User: The target is a TFIIS N-terminal domain-containing protein from Euteleostomi, and the binder is a nanobody.

Target sequence: MGKKEEEDIIRIAKKMDKMAQKKNGAGALDLLKELKCVPMTLELLQSTRIGMSVNAIRKQSTDEEVTSLAKSLIKSWKKLLGQLLLLFMISCPYSV

Starting nanobody: EVQLVESGGGVVQPGRSLRLSCAASGFLSDDYIYHWVRQAPGKGLEWIGWIIDGSSPDYNPSLKSLVTISRDDSTNTLYLQMNSLRAEDTAIYYCARNDAYTLRPDENYWGKGTLVTVSS

Predicted starting complex, target first:
């Protein structure tokens, strides 16, 4: 299960990285829609660079449909982090 | 050099409502997530919720019916509205900020907190 999904995510990330590098986002929306169908897990997010790749497309795109879907995907993936992991990511300097 | 300053804490009776403010020293930005977090005496940190942009905030499910987070970009201020306060809501309340679109540990900023005491 996880290996097939990981290979698909890595393939998509490479295509998105190329699009960002060439400043050519043609097909970015289709790749984002493909990502929406992936049963994403915390493990897959951590083992791939997909979050970075999607964020690069979000920053570069002038297409509102592309940026909206990219934002939505990243937001949904942050929910996989859970309350405890999220606190770890923003650790408090005033620890008990 | 981001600074976040919480205010609005104090002593409040059970059953009452209270709104906390978090003033940012710079402009609020859609590139960051803004959080409210609290720590009750002798307890660990409890995440209350977050707001990324002008869209819907997201909340800790156990607190969702009691709290509302909002932001006002014209005053660079975040708000936490709390309703039906109980003694167990006594805590130091913090606001915090981190990058909205990074899925790994990153630079973050915390306020110093504001104390809310719920007591009759």
């Amino acid at each position: 299960m996880g290996k097939k999904e990981e290979e698909d995510i890595i393939r998509i990330a490479k295509k998105m990285d190329k699009m960002a590098q060439k400043k050519n986002g043609a097909g970015a929306l289709d790749l984002l829609k493909e990502l929406k169908c992936v049963p994403m897990t915390l493990e897959l997010l951590q083992s791939t660079r997909i979050g970075m790749s999607v964020n690069a497309i979000r920053k570069q795109s002038t297409d509102e449909e592309v940026t909206s879907l990219a934002k939505s995907l990243i937001k949904s993936w942050k929910k996989l982090l859970g309350q405890l992991l999220l606190l770890f990511m923003i650790s408090c300097p005033y620890s008990v | 050099e981001v600074q976040l300053v919480e205010s609005g804490g104090g002593v409040v009776q059970p059953g009452r409502s209270l709104r906390l403010s978090c003033a940012a020293s710079g402009f609020l930005s859609d590139d960051y997530i803004y959080h409210w977090v609290r720590q009750a005496p002798g307890k660990g940190l409890e995440w209350i919720g977050w707001i990324i942009d002008g869209s819907s905030p997201d909340y800790n499910p156990s607190l969702k019916s009691l709290v509302t987070i909002s932001r006002d970009d014209s005053t660079n201020t975040l708000y936490l509205q709390m309703n039906s306060l109980r003694a167990e809501d006594t805590a130091i309340y913090y606001c915090a900020r981190n990058d909205a679109y990074t899925l790994r540990p990153d630079e973050n900023y915390w306020g110093k907190g504001t104390l809310v005491t719920v007591s009759s």

How does this design sit on the target?

Reply: Every structure and outcome here is computed rather than measured, so real binding may differ. Numbering is sequential along each chain, not an antibody scheme.

CDR3 lies against the target's helices, with binder Y101 on target R58, K71 and I74, and binder L103 on target W77 and K78. CDR1 and CDR2 also reach K78, while framework W110 meets the target's loop from I90 to P93. This design is the first baseline.

User: Take R104->W with N108->M, both in CDR3. R104 grazes target M89, and N108 rests on target I90. Does this mutant bind less well than the baseline?

Reply: No, it is predicted to bind better, and it becomes the baseline. W104 lies against target L45, Q46 and L81, while M108 only brushes target M89. An indole plausibly suits that leucine-rich patch better than a charged arginine, though the two substitutions are not separated here.

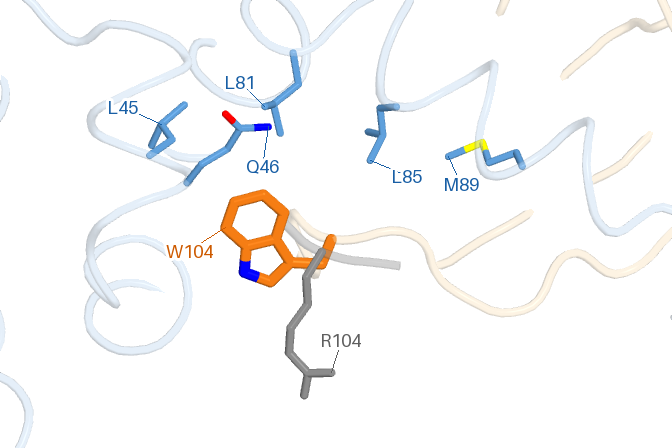
R104->W near target L45, Q46, L81, L85 and M89, with the old side chain gray, the new one orange and target residues blue. Throughout, dashed lines are the polar contacts of just the one model drawn; the text follows the consensus of the predictions, so the two can differ.

User: In CDR3, N98 skims target K78, and L103 contacts target G51, W77, K78 and L81. Does N98->V with L103->F sacrifice binding strength?

Reply: Yes, predicted strength falls, so the baseline stays. V98 has no stable contact, and F103 gains target L45 and I74 but leaves L81. The pose shifts, and binder Y101 loses its backbone hydrogen bond to target N55. The larger ring may displace the loop, or valine may be a poor neighbor for lysine.

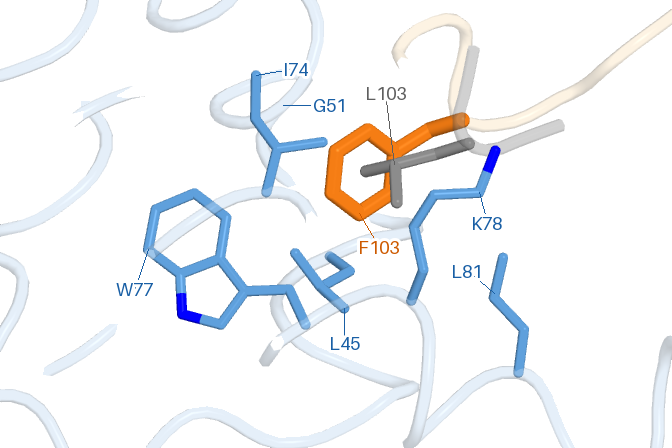
L103->F among target L45, G51, I74, W77, K78 and L81.

User: H35 in CDR1 has no consistent target contact, and A100 in CDR3 lightly touches target I74 and K78. Does H35->I with A100->Q hurt or help?

Reply: It hurts predicted binding, and neither substitution is kept. The mutant cannot be placed reliably on the target, so no contacts explain the loss.

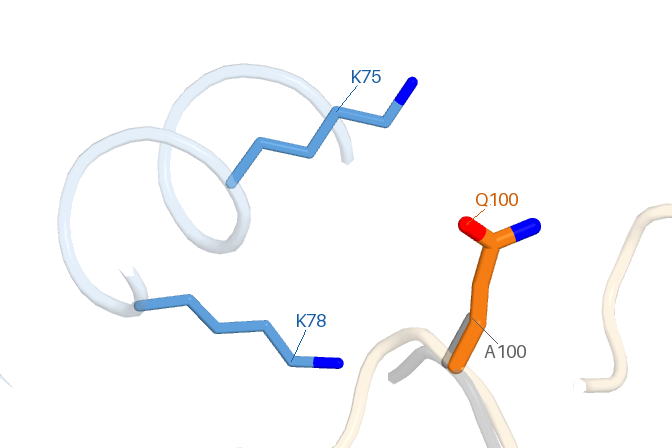
A100->Q beside target K75 and K78.

User: In CDR3, D99 makes a backbone hydrogen bond to target K78, and P105 rests on target L85 and F88. With D99->E and P105->H, is binding weaker than the baseline's?

Reply: No, it is predicted to be about the same, and the baseline is unchanged. E99 keeps the bond, as expected for a backbone interaction. H105 finds no lasting partner and the pose moves; the contacts do not explain why this is tolerated.

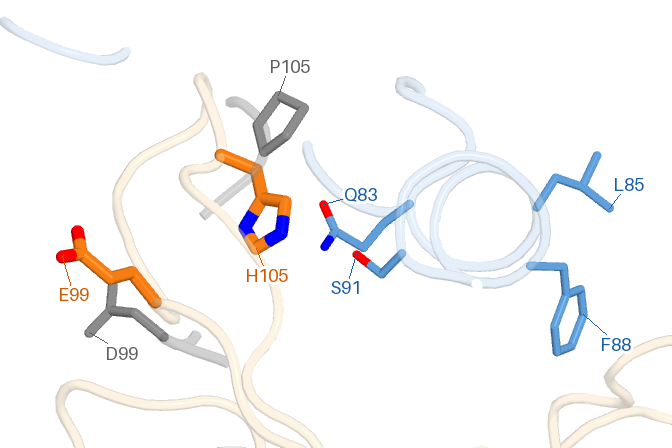
D99->E and P105->H with target Q83, L85, F88 and S91.

User: I33 in CDR1 leans on target K78. Does I33->A cost binding strength?

Reply: No, predicted strength improves, and A33 is carried forward. Alanine hardly reaches K78, but binder W47, D58 and W104 gain contacts with target G82, K79 and F88, respectively. Less bulk here may let the surrounding surfaces settle together.

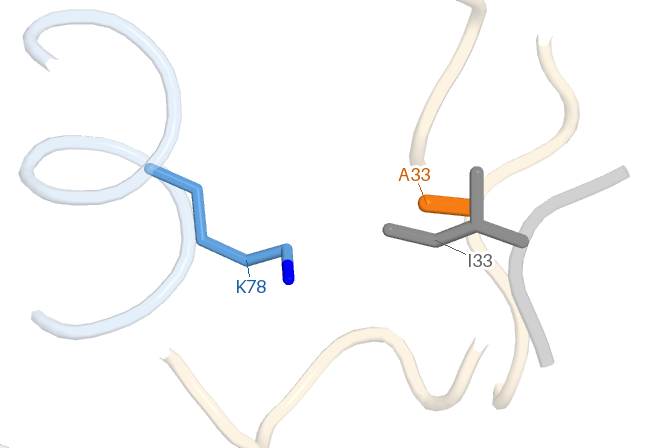
I33->A next to target K78.

User: Y101 in CDR3 touches target R58, K71, I74 and K75, with a backbone hydrogen bond to N55. Say whether Y101->E hurts or helps.

Reply: It hurts greatly in the prediction, leaving no dependable pose, so Y101 stays. Glutamate might seem a match for three basic residues, but their long hydrocarbon stems and I74 probably favor a broad ring over a small charged group.

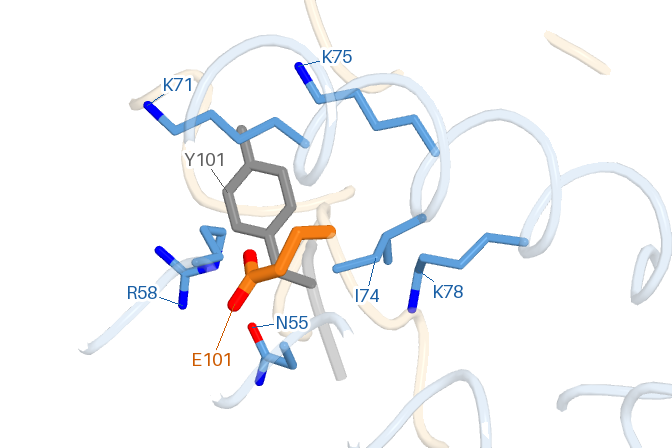
Y101->E laid onto the earlier design's pose, with target N55, R58, K71, I74, K75 and K78.

User: Consider Y101->F at that same site, together with I52->V in CDR2, where I52 contacts target K75. Does this mutant bind less well than the baseline?

Reply: Yes, it is predicted to bind less well and is set aside. F101 keeps the backbone bond and its contacts with target R58, K71 and I74, but loses K75, which V52 only grazes. Both substitutions trim the packing around that lysine, so either could be responsible.

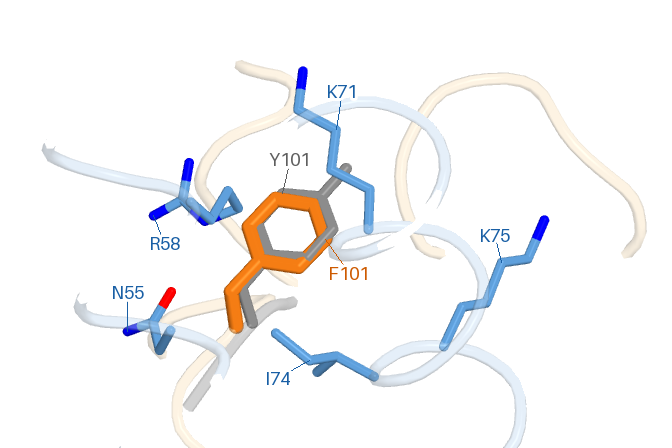
Y101->F against target N55, R58, K71, I74 and K75.

User: In CDR3, N98 only just reaches target K78, and T102 makes a backbone hydrogen bond to it. Does N98->D with T102->S sacrifice strength?

Reply: No, modelled binding strengthens, and both substitutions join the baseline. D98 forms a salt bridge with K78, and S102 keeps the backbone bond. Binder D53 switches its salt bridge from target K75 to K79, while binder D30 gains a backbone hydrogen bond to K75. Pairing K78's charge is a likely benefit, although serine may contribute too.

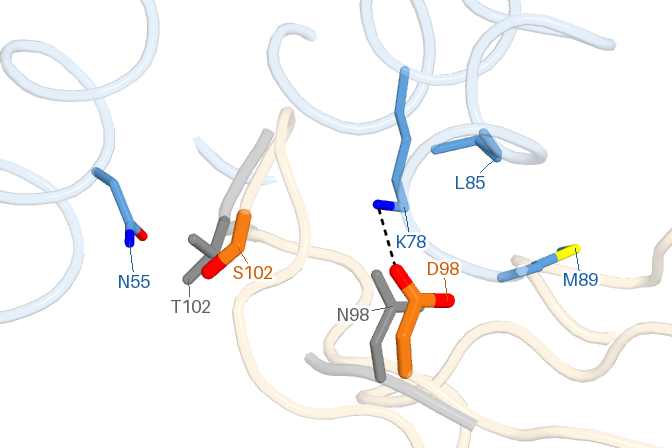
N98->D and T102->S with target N55, K78, L85 and M89.

User: D98 now pairs with target K78, and M108 lies on target M89. Does D98->E with M108->F help or hurt?

Reply: It hurts computed binding, so the baseline holds. E98 retains the salt bridge, but F108 merely brushes target L85 and F88, and binder D30 loses its bond to target K75. The longer acid may nudge the interface, or a rigid ring may fit less well than flexible methionine.

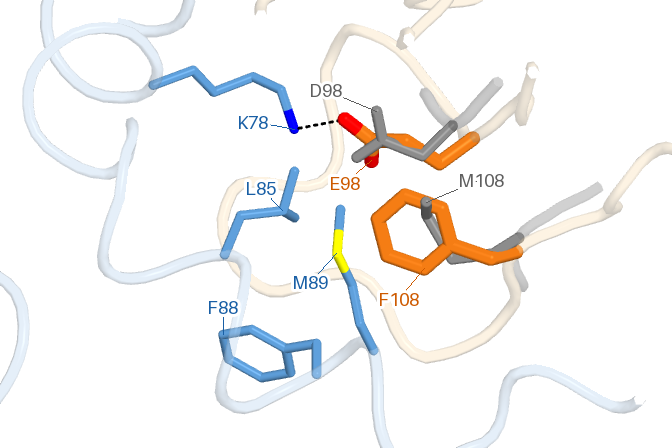
D98->E and M108->F with target K78, L85, F88 and M89.

User: D98->Y alone replaces that same partner of target K78. Does it bind less well than the baseline?

Reply: Yes, predicted binding is far weaker, and D98 stays. No trustworthy pose emerges, but tyrosine removes the negative charge and adds bulk, both plausibly unfavorable beside this lysine.

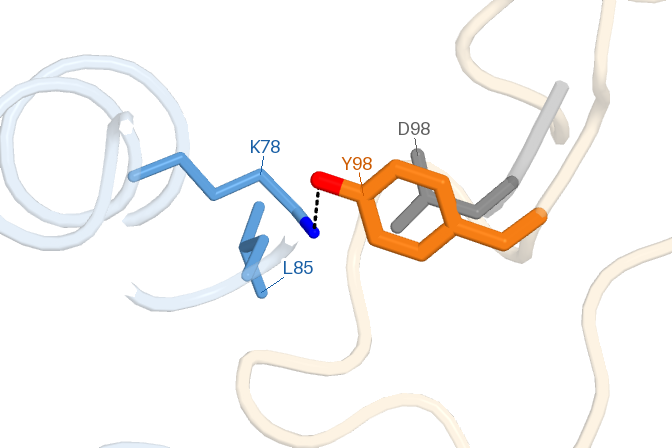
D98->Y near target K78 and L85.

User: L103 in CDR3 sits among target L45, G51, W77 and K78. Does L103->Y give up binding strength?

Reply: Yes, a great deal of predicted strength, so leucine remains. Y103 contacts target G51, N55, I74 and L81 and makes a backbone hydrogen bond to N55. Binder Y101 loses its own bond to N55 and its packing against target R58. The larger, more polar side chain appears to rearrange the loop.

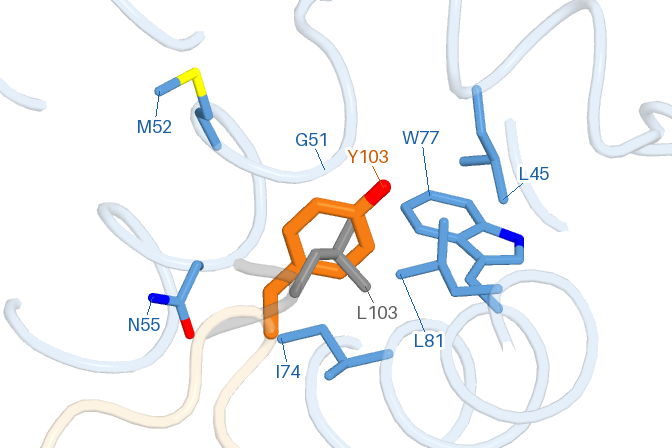
L103->Y among target L45, G51, M52, N55, I74, W77 and L81.

User: W104 in CDR3 covers target L45, Q46, L81 and F88. Say whether W104->N hurts or helps.

Reply: It hurts modelled binding, and W104 is retained. N104 makes no stable contact, and neighboring L103 loses target L45 and G51 while gaining I74 and L81. Asparagine is probably too short and polar to cover this largely hydrophobic patch.

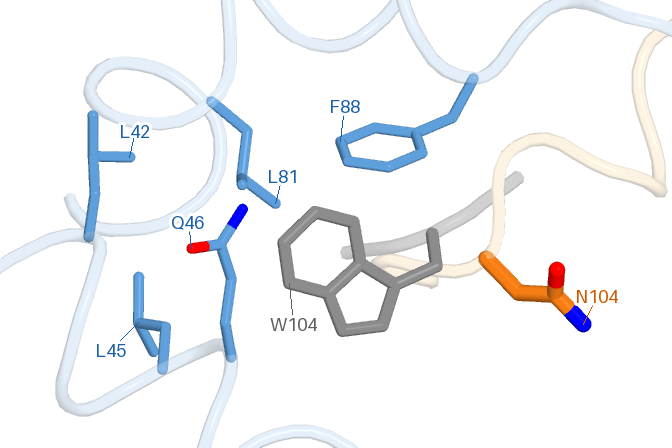
W104->N with target L42, L45, Q46, L81 and F88.

User: Now pair W104->D, facing that patch, with S102->T, where serine has a backbone hydrogen bond to target K78. Is binding weaker than the baseline's?

Reply: Yes, it is predicted to be much weaker, and neither is kept. T102 preserves the bond, but D104 has no steady partner, and binder L103 again leaves target L45 and G51. A charge near leucines may be less welcome than neutral asparagine, though threonine's share is not isolated.

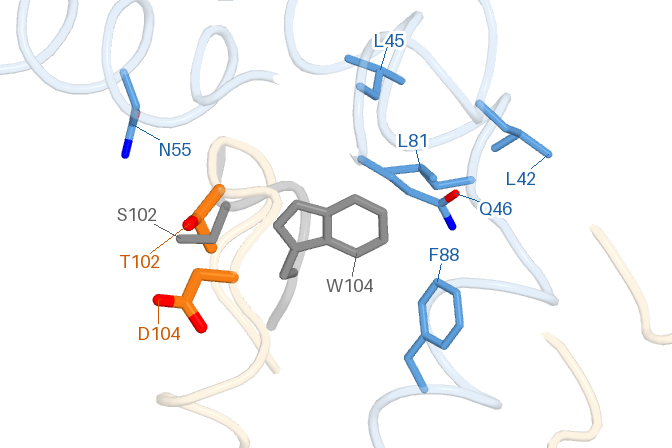
W104->D and S102->T with target L42, L45, Q46, N55, L81 and F88.

User: P105 in CDR3 rests against target L85 and F88. Does P105->W sacrifice binding strength?

Reply: No, predicted strength rises, making this the baseline. W105 spreads across target K78, L81, G82, L84 and L85, and binder N60 and P61 gain contact with target L86, although some contacts elsewhere go. G82 has no side chain, which likely leaves room on the helix for a flat indole among the leucines.

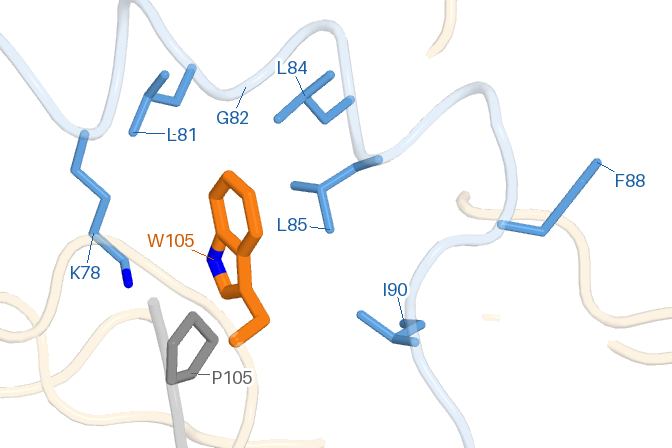
P105->W with target K78, L81, G82, L84, L85, F88 and I90.

User: In CDR2, D53 forms a salt bridge with target K79, which D58 lightly touches. Does D53->R with D58->I hurt or help?

Reply: It hurts predicted binding badly, so both aspartates stay. Neither new side chain holds a target contact, and the nanobody shifts. Removing two acids and adding a positive charge probably suits this lysine-rich helix poorly.

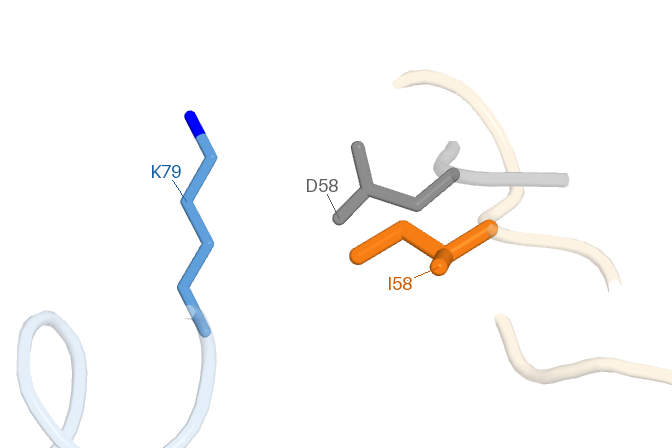
D58->I near target K79.

User: Binder Y101 still lies on target R58, K71, I74 and K75. Does the Y101->Q mutant bind less well than the baseline?

Reply: Yes, far less well by prediction, with no reliable placement, and it is dropped. Neutral glutamine fares poorly as glutamate does, suggesting that the lost ring matters beyond any effect of charge.

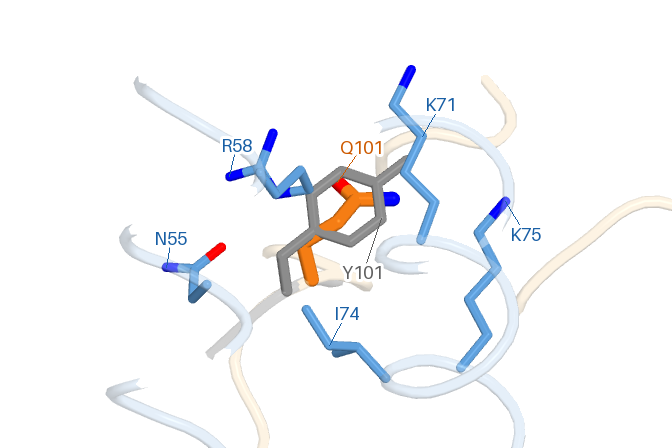
Y101->Q with target N55, R58, K71, I74 and K75.

User: Binder D53 pairs with target K79, and binder L103 touches target G51, I74, W77, K78 and L81. Does D53->E with L103->F cost strength?

Reply: Yes, computed strength drops sharply, and the baseline stands. E53 loses the salt bridge and only skims target K75. F103 keeps the same partners, but binder W104 loses target Q46. The broken charge pair, the added bulk or both may be responsible.

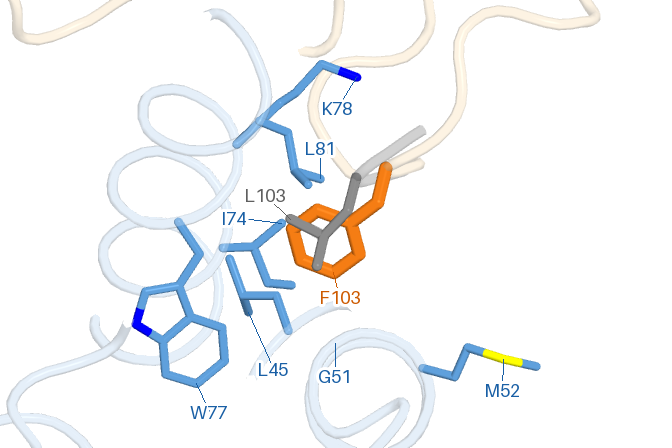
L103->F with target L45, G51, M52, I74, W77, K78 and L81.

User: L103->I alone changes the leucine at that same site. Say whether it hurts or helps.

Reply: It hurts predicted binding severely, so L103 stays. I103 touches the same target residues, so its contacts do not explain the size of the loss. Binder W50 and W105 both lose target G82, hinting that branching nearer the backbone alters how the loop sits.

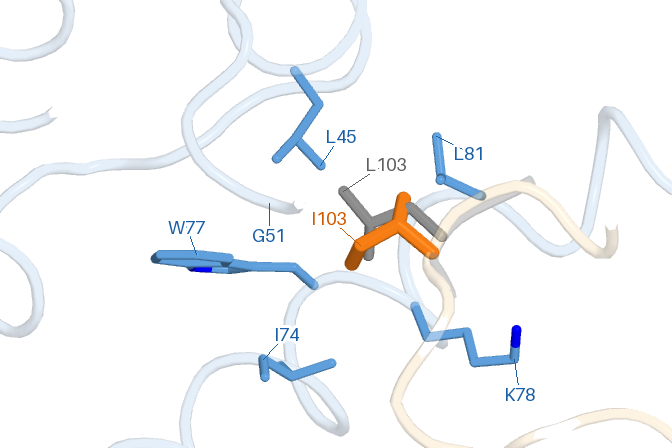
L103->I with target L45, G51, I74, W77, K78 and L81.

User: Which design ranks highest overall?

Reply: The one carrying I33->A, N98->D, T102->S, R104->W, P105->W and N108->M. It is predicted to bind far better than the start, with a confidently modelled interface.

Its sequence: EVQLVESGGGVVQPGRSLRLSCAASGFLSDDYAYHWVRQAPGKGLEWIGWIIDGSSPDYNPSLKSLVTISRDDSTNTLYLQMNSLRAEDTAIYYCARDDAYSLWWDEMYWGKGTLVTVSS

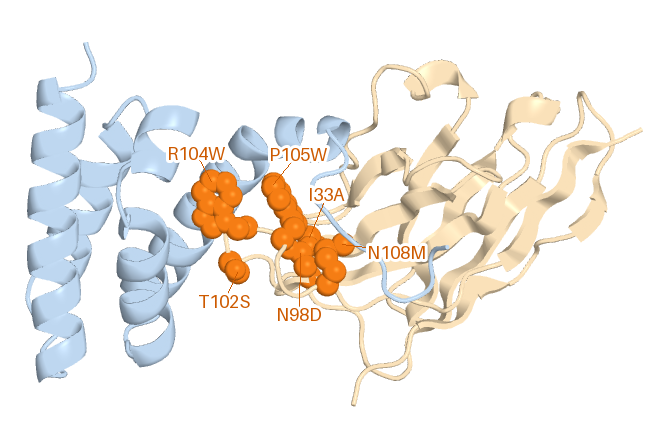
The whole final complex, with the target pale blue, the binder pale orange and side chains that differ from the start as orange spheres.

User: What does this target want from a binder?

Reply: The predictions favor a CDR3 that lays large hydrophobic side chains on the target's helices: Y101 against target R58, K71, I74 and K75, L103 beside target W77, and W104 and W105 around target L81 and L84. They also favor aspartates at binder 98 and 53, pairing with target K78 and K79, and a small residue at binder 33. Binder S102 and M108 belong to the best design, but their separate value is unknown. Framework W47 and W110 extend the interface over target L85, L86 and the following loop.

The predictions argue against losing the ring at binder 101, small polar residues at 104, tyrosine at 98, and stripping CDR2 of its acids. At 103, shape seems to matter as well as hydrophobicity: every mutant with an aromatic residue there ranks below leucine, and so does the one with isoleucine.